# Reading the interface between a minibinder and RimP

Let's begin with the surface our binder covers on ribosome maturation factor RimP from Desulfovibrionaceae: an exposed strand edge, the helix beside it, and neighbouring loops. The 78-residue minibinder pairs its fourth strand with that edge and rests its helix against the target's. Every structure and binding effect here is computed, not measured.

Here is the target: MEQGSLAKKVSQFVEPTIESMGLTLWGVEVTSANRPAVIIYIDSENGVSIDQCAEVSRDVGLMLEVEEVIDSAYVLEVSSPGLERKFFKPEQMSAYVGKKIDIALVFSLEGRKKFKGLLQETDEEGLLLKLEDQEDPIKIEWDRIKKAKLIHEFK

And our starting binder: QPLDITPLGITVEVMEVDGKRVVVRTAAVELPDGTEAIAETTESPDRVSKRVRLEAPGPVEPLTRARLKAAAVDLVLQ

Modelled complex:
Amino acid sequence: MEQGSLAKKVSQFVEPTIESMGLTLWGVEVTSANRPAVIIYIDSENGVSIDQCAEVSRDVGLMLEVEEVIDSAYVLEVSSPGLERKFFKPEQMSAYVGKKIDIALVFSLEGRKKFKGLLQETDEEGLLLKLEDQEDPIKIEWDRIKKAKLIHEFK
Amino acid sequence: QPLDITPLGITVEVMEVDGKRVVVRTAAVELPDGTEAIAETTESPDRVSKRVRLEAPGPVEPLTRARLKAAAVDLVLQ
């Protein structure tokens, strides 16, 4: 899974501040637009409150403005990951073995770009996904994955 | 160095998106030259988020941008 250059720059810049607040930087996303949204996802063991989003927004926002990390007008967004959290790194997925995930590929594999299934394993090369419509699980290498997110099943 | 910040108010919108209740709070503040900062919170069963942006008629110094954005963030939480 690959991150854009601005998202990577922002991530590296803001991570120490977020961690110092007792929160986890889950990931950074930058939308493609003339006025991009810079979306900082934060996580916490006990969940993320709107007050925590505001605190990060204030501290990180000050840093981004004063250091002029972003050269153009932008929207700063600070968000919890949500129930169907997006994964930004292979390391984040190992804790979700046994859960259903939604994967989009960079290029089609056997005529399909989108896969939904049970995450069975992760390793250094990729993940193993059990699809409902196939008997055997499929192996997908990390470099083939464009997007991955958790599928939340309501009770 | 005080800023002459004018609060423009808070709006609260409750809506339903895909069968889920979503609450959006929006607040704005401005400077005498018409520079505005707008902050928005979104709360739903799925997640929480906060957005902030600046609208200015011309260039604004970085510290002034940061202070105005912070004021909008503070106002939206009230």

We compare each design with its parent, the best design so far. Edits always belong to the binder.

## 1. p.Glu43Met

The model suggests that p.Glu43Met leaves affinity far lower than before. Glu43, on the binder's third strand, lies against target Ile50. Methionine looks a reasonable partner for isoleucine, yet no reliable complex emerges, which this contact alone doesn't explain.

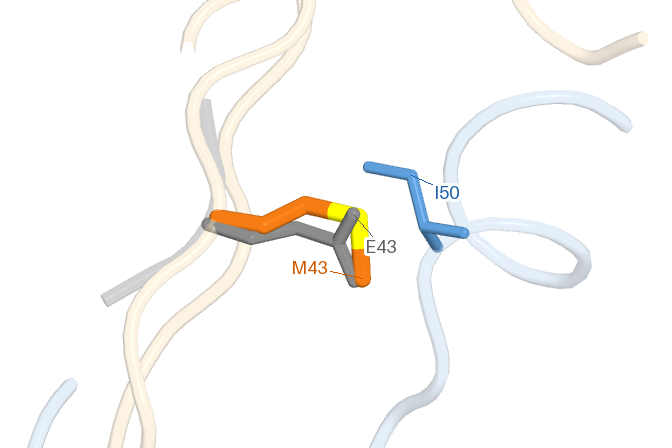
Here p.Glu43Met is overlaid on the parent's pose, with the old side chain gray, the new one orange and target Ile50 blue. Only one of the repeated predictions is pictured each time, with dashes for its possible hydrogen bonds; the description keeps to bonds found in a majority of the models.

## 2. p.Lys20Leu and p.Leu63Phe

The predicted effect of p.Lys20Leu with p.Leu63Phe on binding is strongly positive. On the binder's second strand, leucine keeps lysine's contact with target Phe154. On its helix, Phe63 settles against target Leu62, which Leu63 only grazes, and binder Pro62 gains target Glu65. Both edits plausibly improve hydrophobic packing, and we carry both forward.

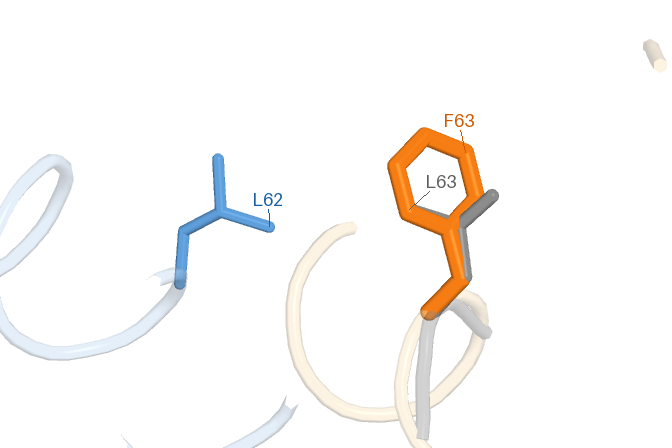
We see p.Leu63Phe beside target Leu62.

## 3. p.Glu36Arg

Next comes p.Glu36Arg, whose predicted binding is stronger than the parent's. Neither residue at this third-strand position holds a steady contact with RimP. Longer-range attraction to an acidic target could contribute, but the contacts offer no explanation. Arg36 joins the parent.

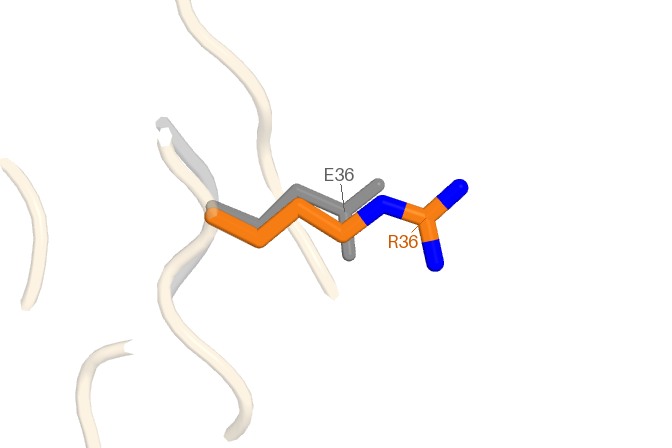
Here is p.Glu36Arg, with no target residue near enough to draw.

## 4. p.Lys69Thr

Set against the parent, p.Lys69Thr has far inferior computed binding. Lys69 reaches from the binder's helix to form a salt bridge with target Glu65. Threonine, short and neutral, makes no lasting contact, which probably accounts for the drop. Binder Asp46 also loses its hydrogen bonds to target Leu83.

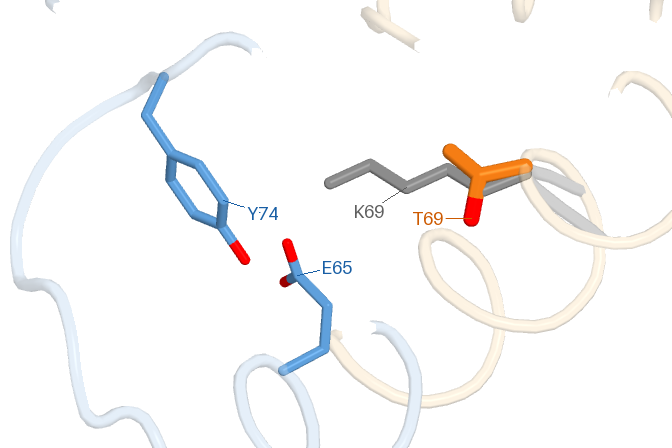
We see p.Lys69Thr with target Glu65 and Tyr74.

## 5. p.Leu77Val

The short version for p.Leu77Val: essentially no predicted change. Leu77, near the end of the binder's helix, rests on target Ala54, while the smaller valine only brushes target Asp51 and Ala54. Looser packing seems tolerable here. The parent keeps leucine.

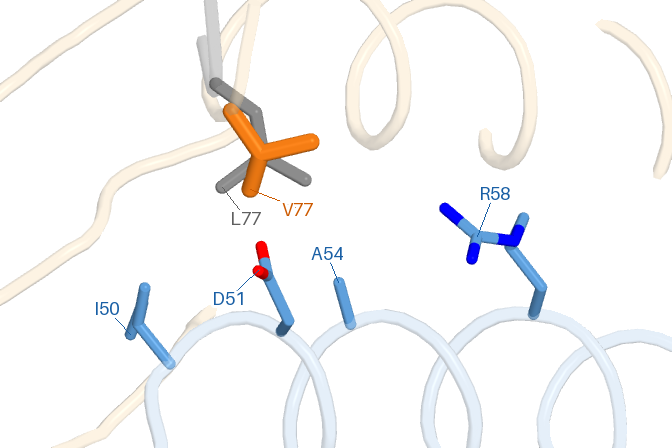
Target Ile50, Asp51, Ala54 and Arg58 accompany p.Leu77Val.

## 6. p.Ser49Val and p.Arg51Lys

Compared with the parent, the binder carrying p.Ser49Val and p.Arg51Lys shows a large loss of predicted affinity. On the binder's pairing strand, Ser49 touches target Glu77 and Ser79, while Arg51 lies on target Val75 and salt-bridges Glu77. Lysine preserves the charge and valine suits strands, yet the binder finds no convincing placement. This pair cannot tell us which edit is responsible.

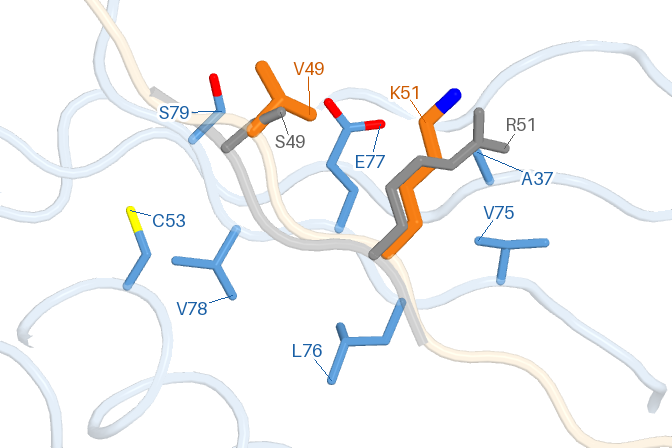
On the parent's pose, p.Ser49Val and p.Arg51Lys appear with target Val75 through Ser79.

## 7. p.Leu54Ile and p.Glu55Leu

The model suggests that p.Leu54Ile with p.Glu55Leu leaves affinity much lower. Farther along that binder strand, the Leu54 backbone hydrogen-bonds to target Arg35, which Glu55 just skims. The edited complex is uncertain. Branching near the backbone or losing a complementary charge could be at fault.

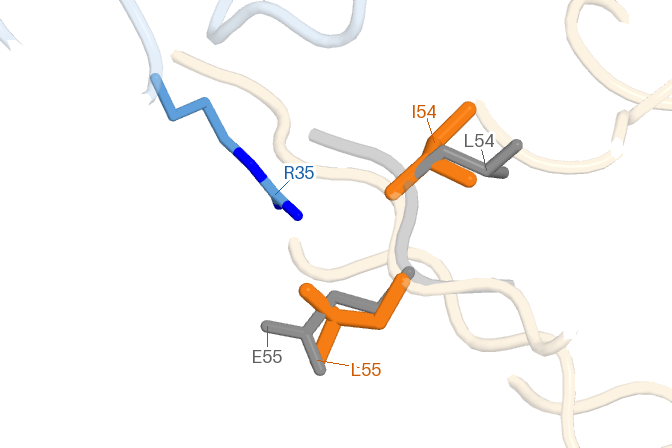
Here p.Leu54Ile and p.Glu55Leu are overlaid on the parent's pose near target Arg35.

## 8. p.Val48Tyr and p.Arg53Tyr

The computed effect of p.Val48Tyr with p.Arg53Tyr is sharply negative. Binder Val48 nestles against target Val48, Ser49 and Ile50, its backbone bonding to target Ser79 and Ser80. Binder Arg53, on the same strand, touches target Val75 near the like-charged Arg35. With two tyrosines, no dependable pose remains. Crowding at binder position 48 may outweigh any relief from repulsion, though the edits aren't separated.

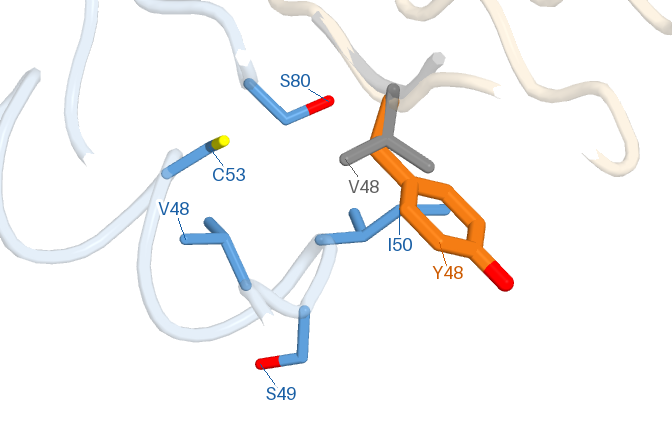
We see p.Val48Tyr among target Val48, Ser49, Ile50, Cys53 and Ser80.

## 9. p.Asp46Trp

Now we assess p.Asp46Trp, and its modelled binding is far weaker than the parent's. In this binder loop, tryptophan keeps the backbone pairing and packing with target Leu83 and reaches target Phe154. But aspartate's additional hydrogen bond to the Leu83 backbone disappears, and binder Ala70 leaves target Arg58. The bulky ring may shift how the binder sits.

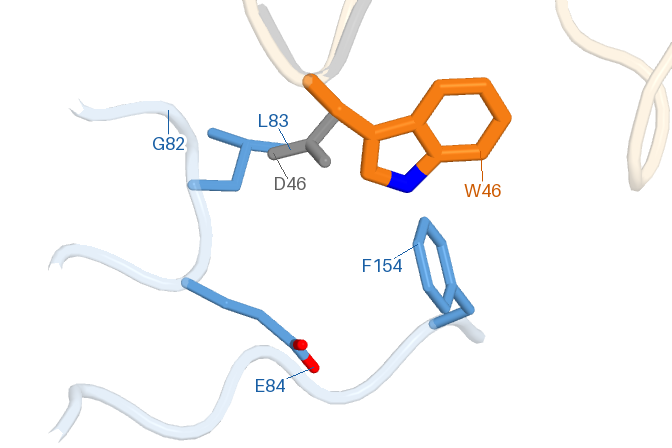
Target Gly82, Leu83, Glu84 and Phe154 accompany p.Asp46Trp.

## 10. p.Pro45Phe

We set p.Pro45Phe against the parent and find its predicted binding greatly inferior. Binder Pro45 hardly meets target Leu83, yet with phenylalanine the complex cannot be placed confidently. Proline restricts the backbone, so it may shape the loop leading into the pairing strand.

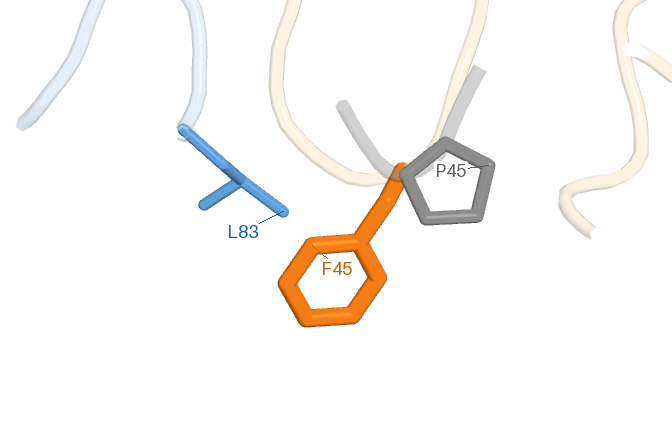
Here p.Pro45Phe is overlaid on the parent's pose beside target Leu83.

## 11. p.Pro62His

The short version for p.Pro62His: much worse binding is expected. Pro62, early in the binder's helix, touches target Glu65 and Glu68; histidine keeps only Glu68. Binder Leu20 and Ala70 also lose target Phe154 and Arg58, respectively, suggesting that histidine disturbs the wider fit.

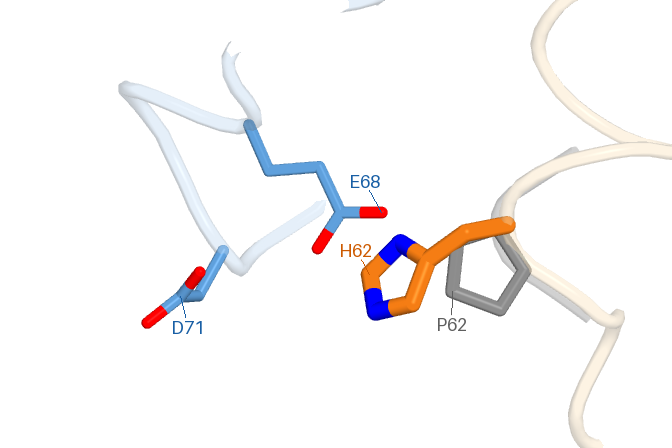
We see p.Pro62His near target Glu68 and Asp71, with the parent overlaid on the new pose.

## 12. p.Arg47Thr and p.Ala70Gln

Relative to the parent, p.Arg47Thr with p.Ala70Gln brings a steep loss of computed affinity. On the pairing strand, threonine retains target Gly82 but gives up arginine's salt bridge to target Glu77 and hydrogen bond to Ser79. On the binder's helix, Gln70 still meets target Arg58, while binder Val73 and Leu77 lose target Ala54. Either edit could be costly.

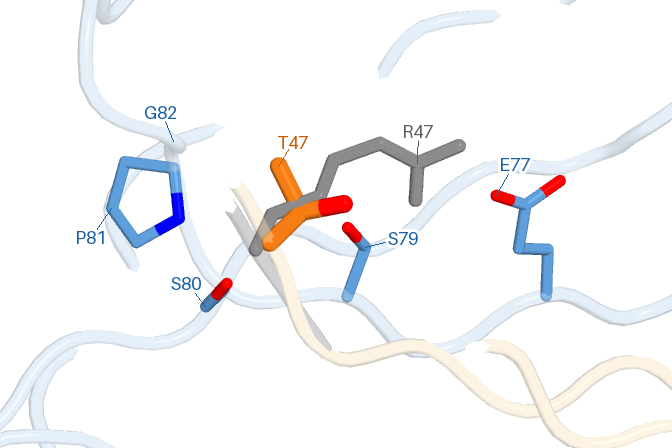
Target Glu77, Ser79, Ser80, Pro81 and Gly82 accompany p.Arg47Thr.

## 13. p.Ser49Met and p.Glu55Trp

The model puts affinity far lower with p.Ser49Met and p.Glu55Trp. Both enlarge side chains on the pairing strand, one against target Glu77 and Ser79, the other at the fringe near target Arg35. No trustworthy pose results. Crowding is plausible, but we can't assign it to either edit.

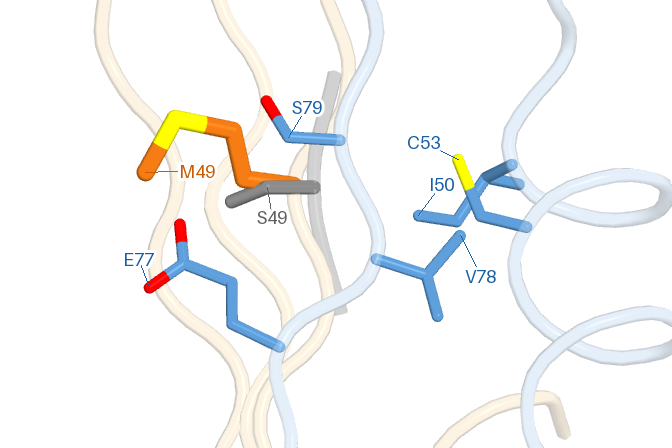
On the parent's pose, p.Ser49Met appears with target Ile50, Cys53 and Glu77 through Ser79.

## 14. p.Leu20Lys

The predicted effect of p.Leu20Lys is strongly negative. This reversal isolates one edit from design 2, showing that Leu20 contributes in its own right. Both side chains touch target Phe154, but that ring may prefer an uncharged, greasy neighbour. With lysine, binder Asp46 also loses a hydrogen bond to target Leu83, and binder Ala70 loses target Arg58.

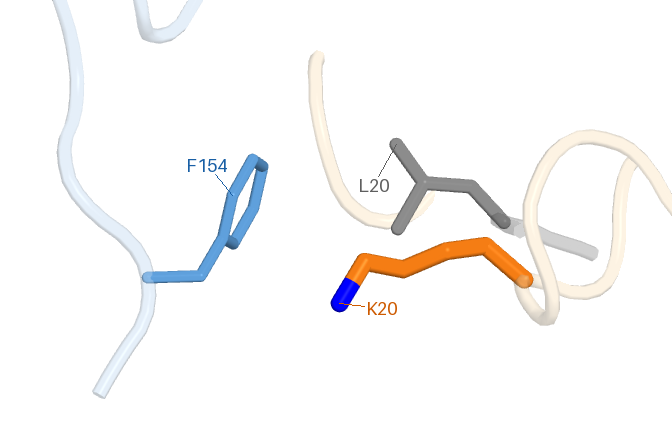
We see p.Leu20Lys beside target Phe154.

## 15. p.Ser49Asn

We turn to p.Ser49Asn, whose computed binding is much weaker than the parent's. Asparagine loses serine's contacts with target Glu77 and Ser79. Binder Arg47 loses its bonds to those same residues, and binder Lys50 leaves target Ala54. Together with the valine and methionine designs, this suggests little room beyond serine.

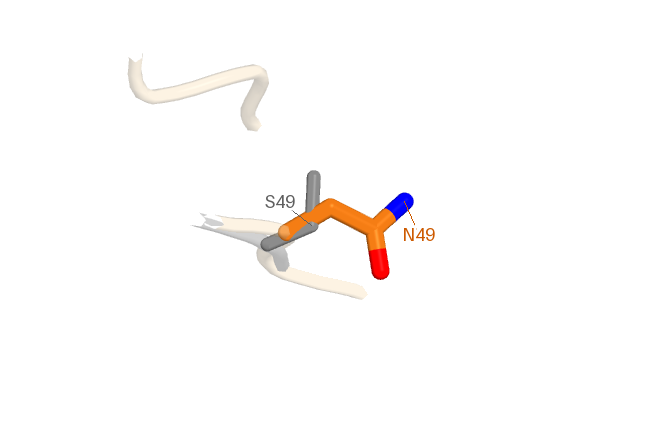
Here is p.Ser49Asn, with the parent overlaid on the new pose and no target residue close enough to draw.

## 16. p.Arg51Gln

Set beside the parent, p.Arg51Gln has far inferior predicted binding. Glutamine cannot reproduce the salt bridge to target Glu77 and has less length to lay across target Val75; the pose becomes unreliable. Arginine's charge and shape may both matter, although the earlier lysine comes with a second edit.

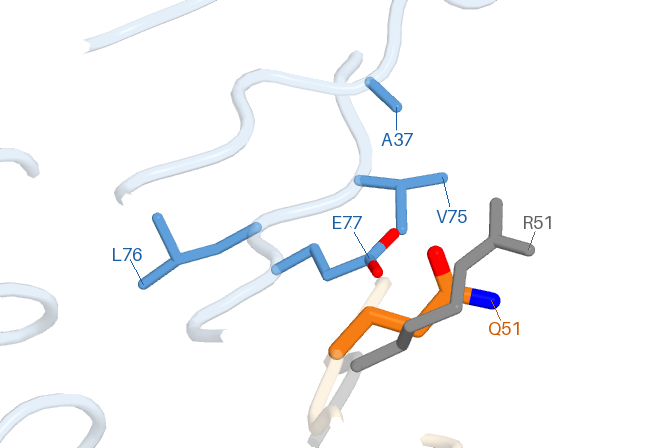
On the parent's pose, p.Arg51Gln appears with target Ala37, Val75, Leu76 and Glu77.

## 17. p.Lys50Leu

The short version for p.Lys50Leu: better predicted binding. Leucine preserves this strand position's backbone bond with target Val78 and its packing against target Ala54. A nonpolar side chain probably suits that spot better than a charge. The gain comes despite binder Leu20 losing target Phe154, and we carry Leu50 forward.

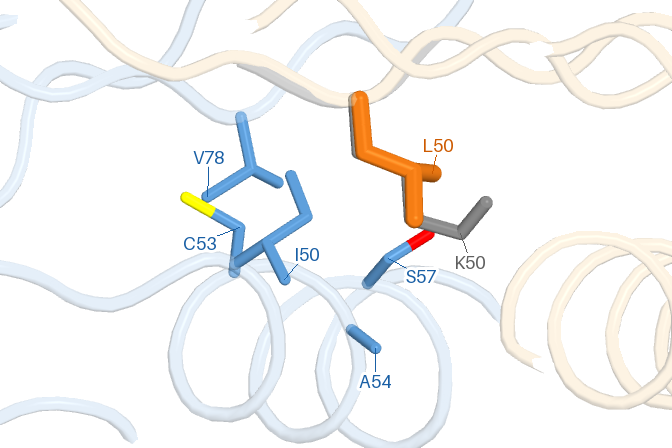
Target Ile50, Cys53, Ala54, Ser57 and Val78 accompany p.Lys50Leu.

## 18. p.Asp46Gly and p.Pro62Asp

Compared with the parent, p.Asp46Gly with p.Pro62Asp shows about the same modelled affinity. Glycine gives up the hydrogen bonds to target Leu83. Asp62 keeps target Glu65 and adds Val66, but sits near the like-charged Glu68. Binder Leu20 and Arg47 regain target Phe154 and Gly82, while binder Ser49 loses target Glu77. These changes may cancel, and we keep the parent.

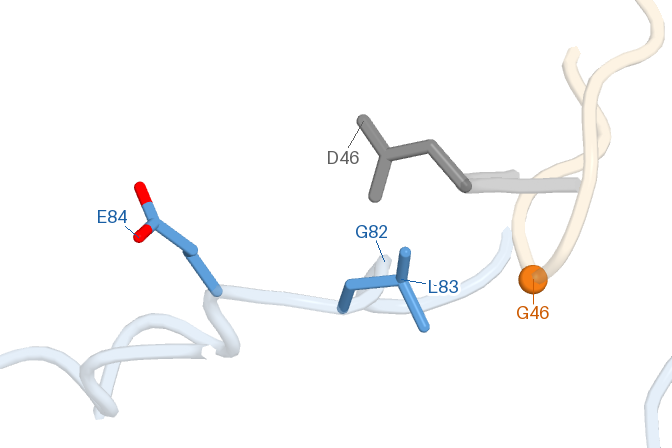
We see p.Asp46Gly with target Gly82, Leu83 and Glu84.

## What this surface asks of a binder

Our best is design 17, carrying p.Lys20Leu, p.Glu36Arg, p.Lys50Leu and p.Leu63Phe. Its interface is confidently modelled, and its predicted binding is far better than the start's.

Its sequence is: QPLDITPLGITVEVMEVDGLRVVVRTAAVELPDGTRAIAETTESPDRVSLRVRLEAPGPVEPFTRARLKAAAVDLVLQ

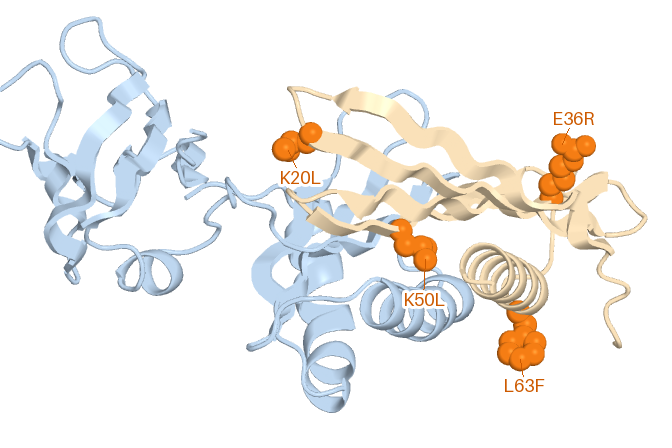
The whole complex shows RimP in pale blue and the binder in pale orange, with side chains changed from the start as orange spheres.

The predictions favor a binder strand whose Val48, Leu50 and Val52 pair with the backbone at target Ser80, Val78 and Leu76. Along it, they favor a small Ser49, with Arg47 and Arg51 facing target Glu77. On the binder's helix, the preferred design answers target Glu65 with Arg65 and Lys69, and target Arg58 with Asp74.

They also favor leucine over lysine at binder positions 20 and 50. Binder Phe63 fits against target Leu62, though its contribution is never isolated, while binder Arg36, Glu43 and Pro45 are preferred for reasons the contacts leave open. Binder position 77 accepts valine, and positions 46 and 62 accept glycine and aspartate together, but fare poorly with tryptophan and histidine, respectively. Above all, the predictions argue against crowding the start of the pairing strand or removing the positive charges that meet target Glu65 and Glu77.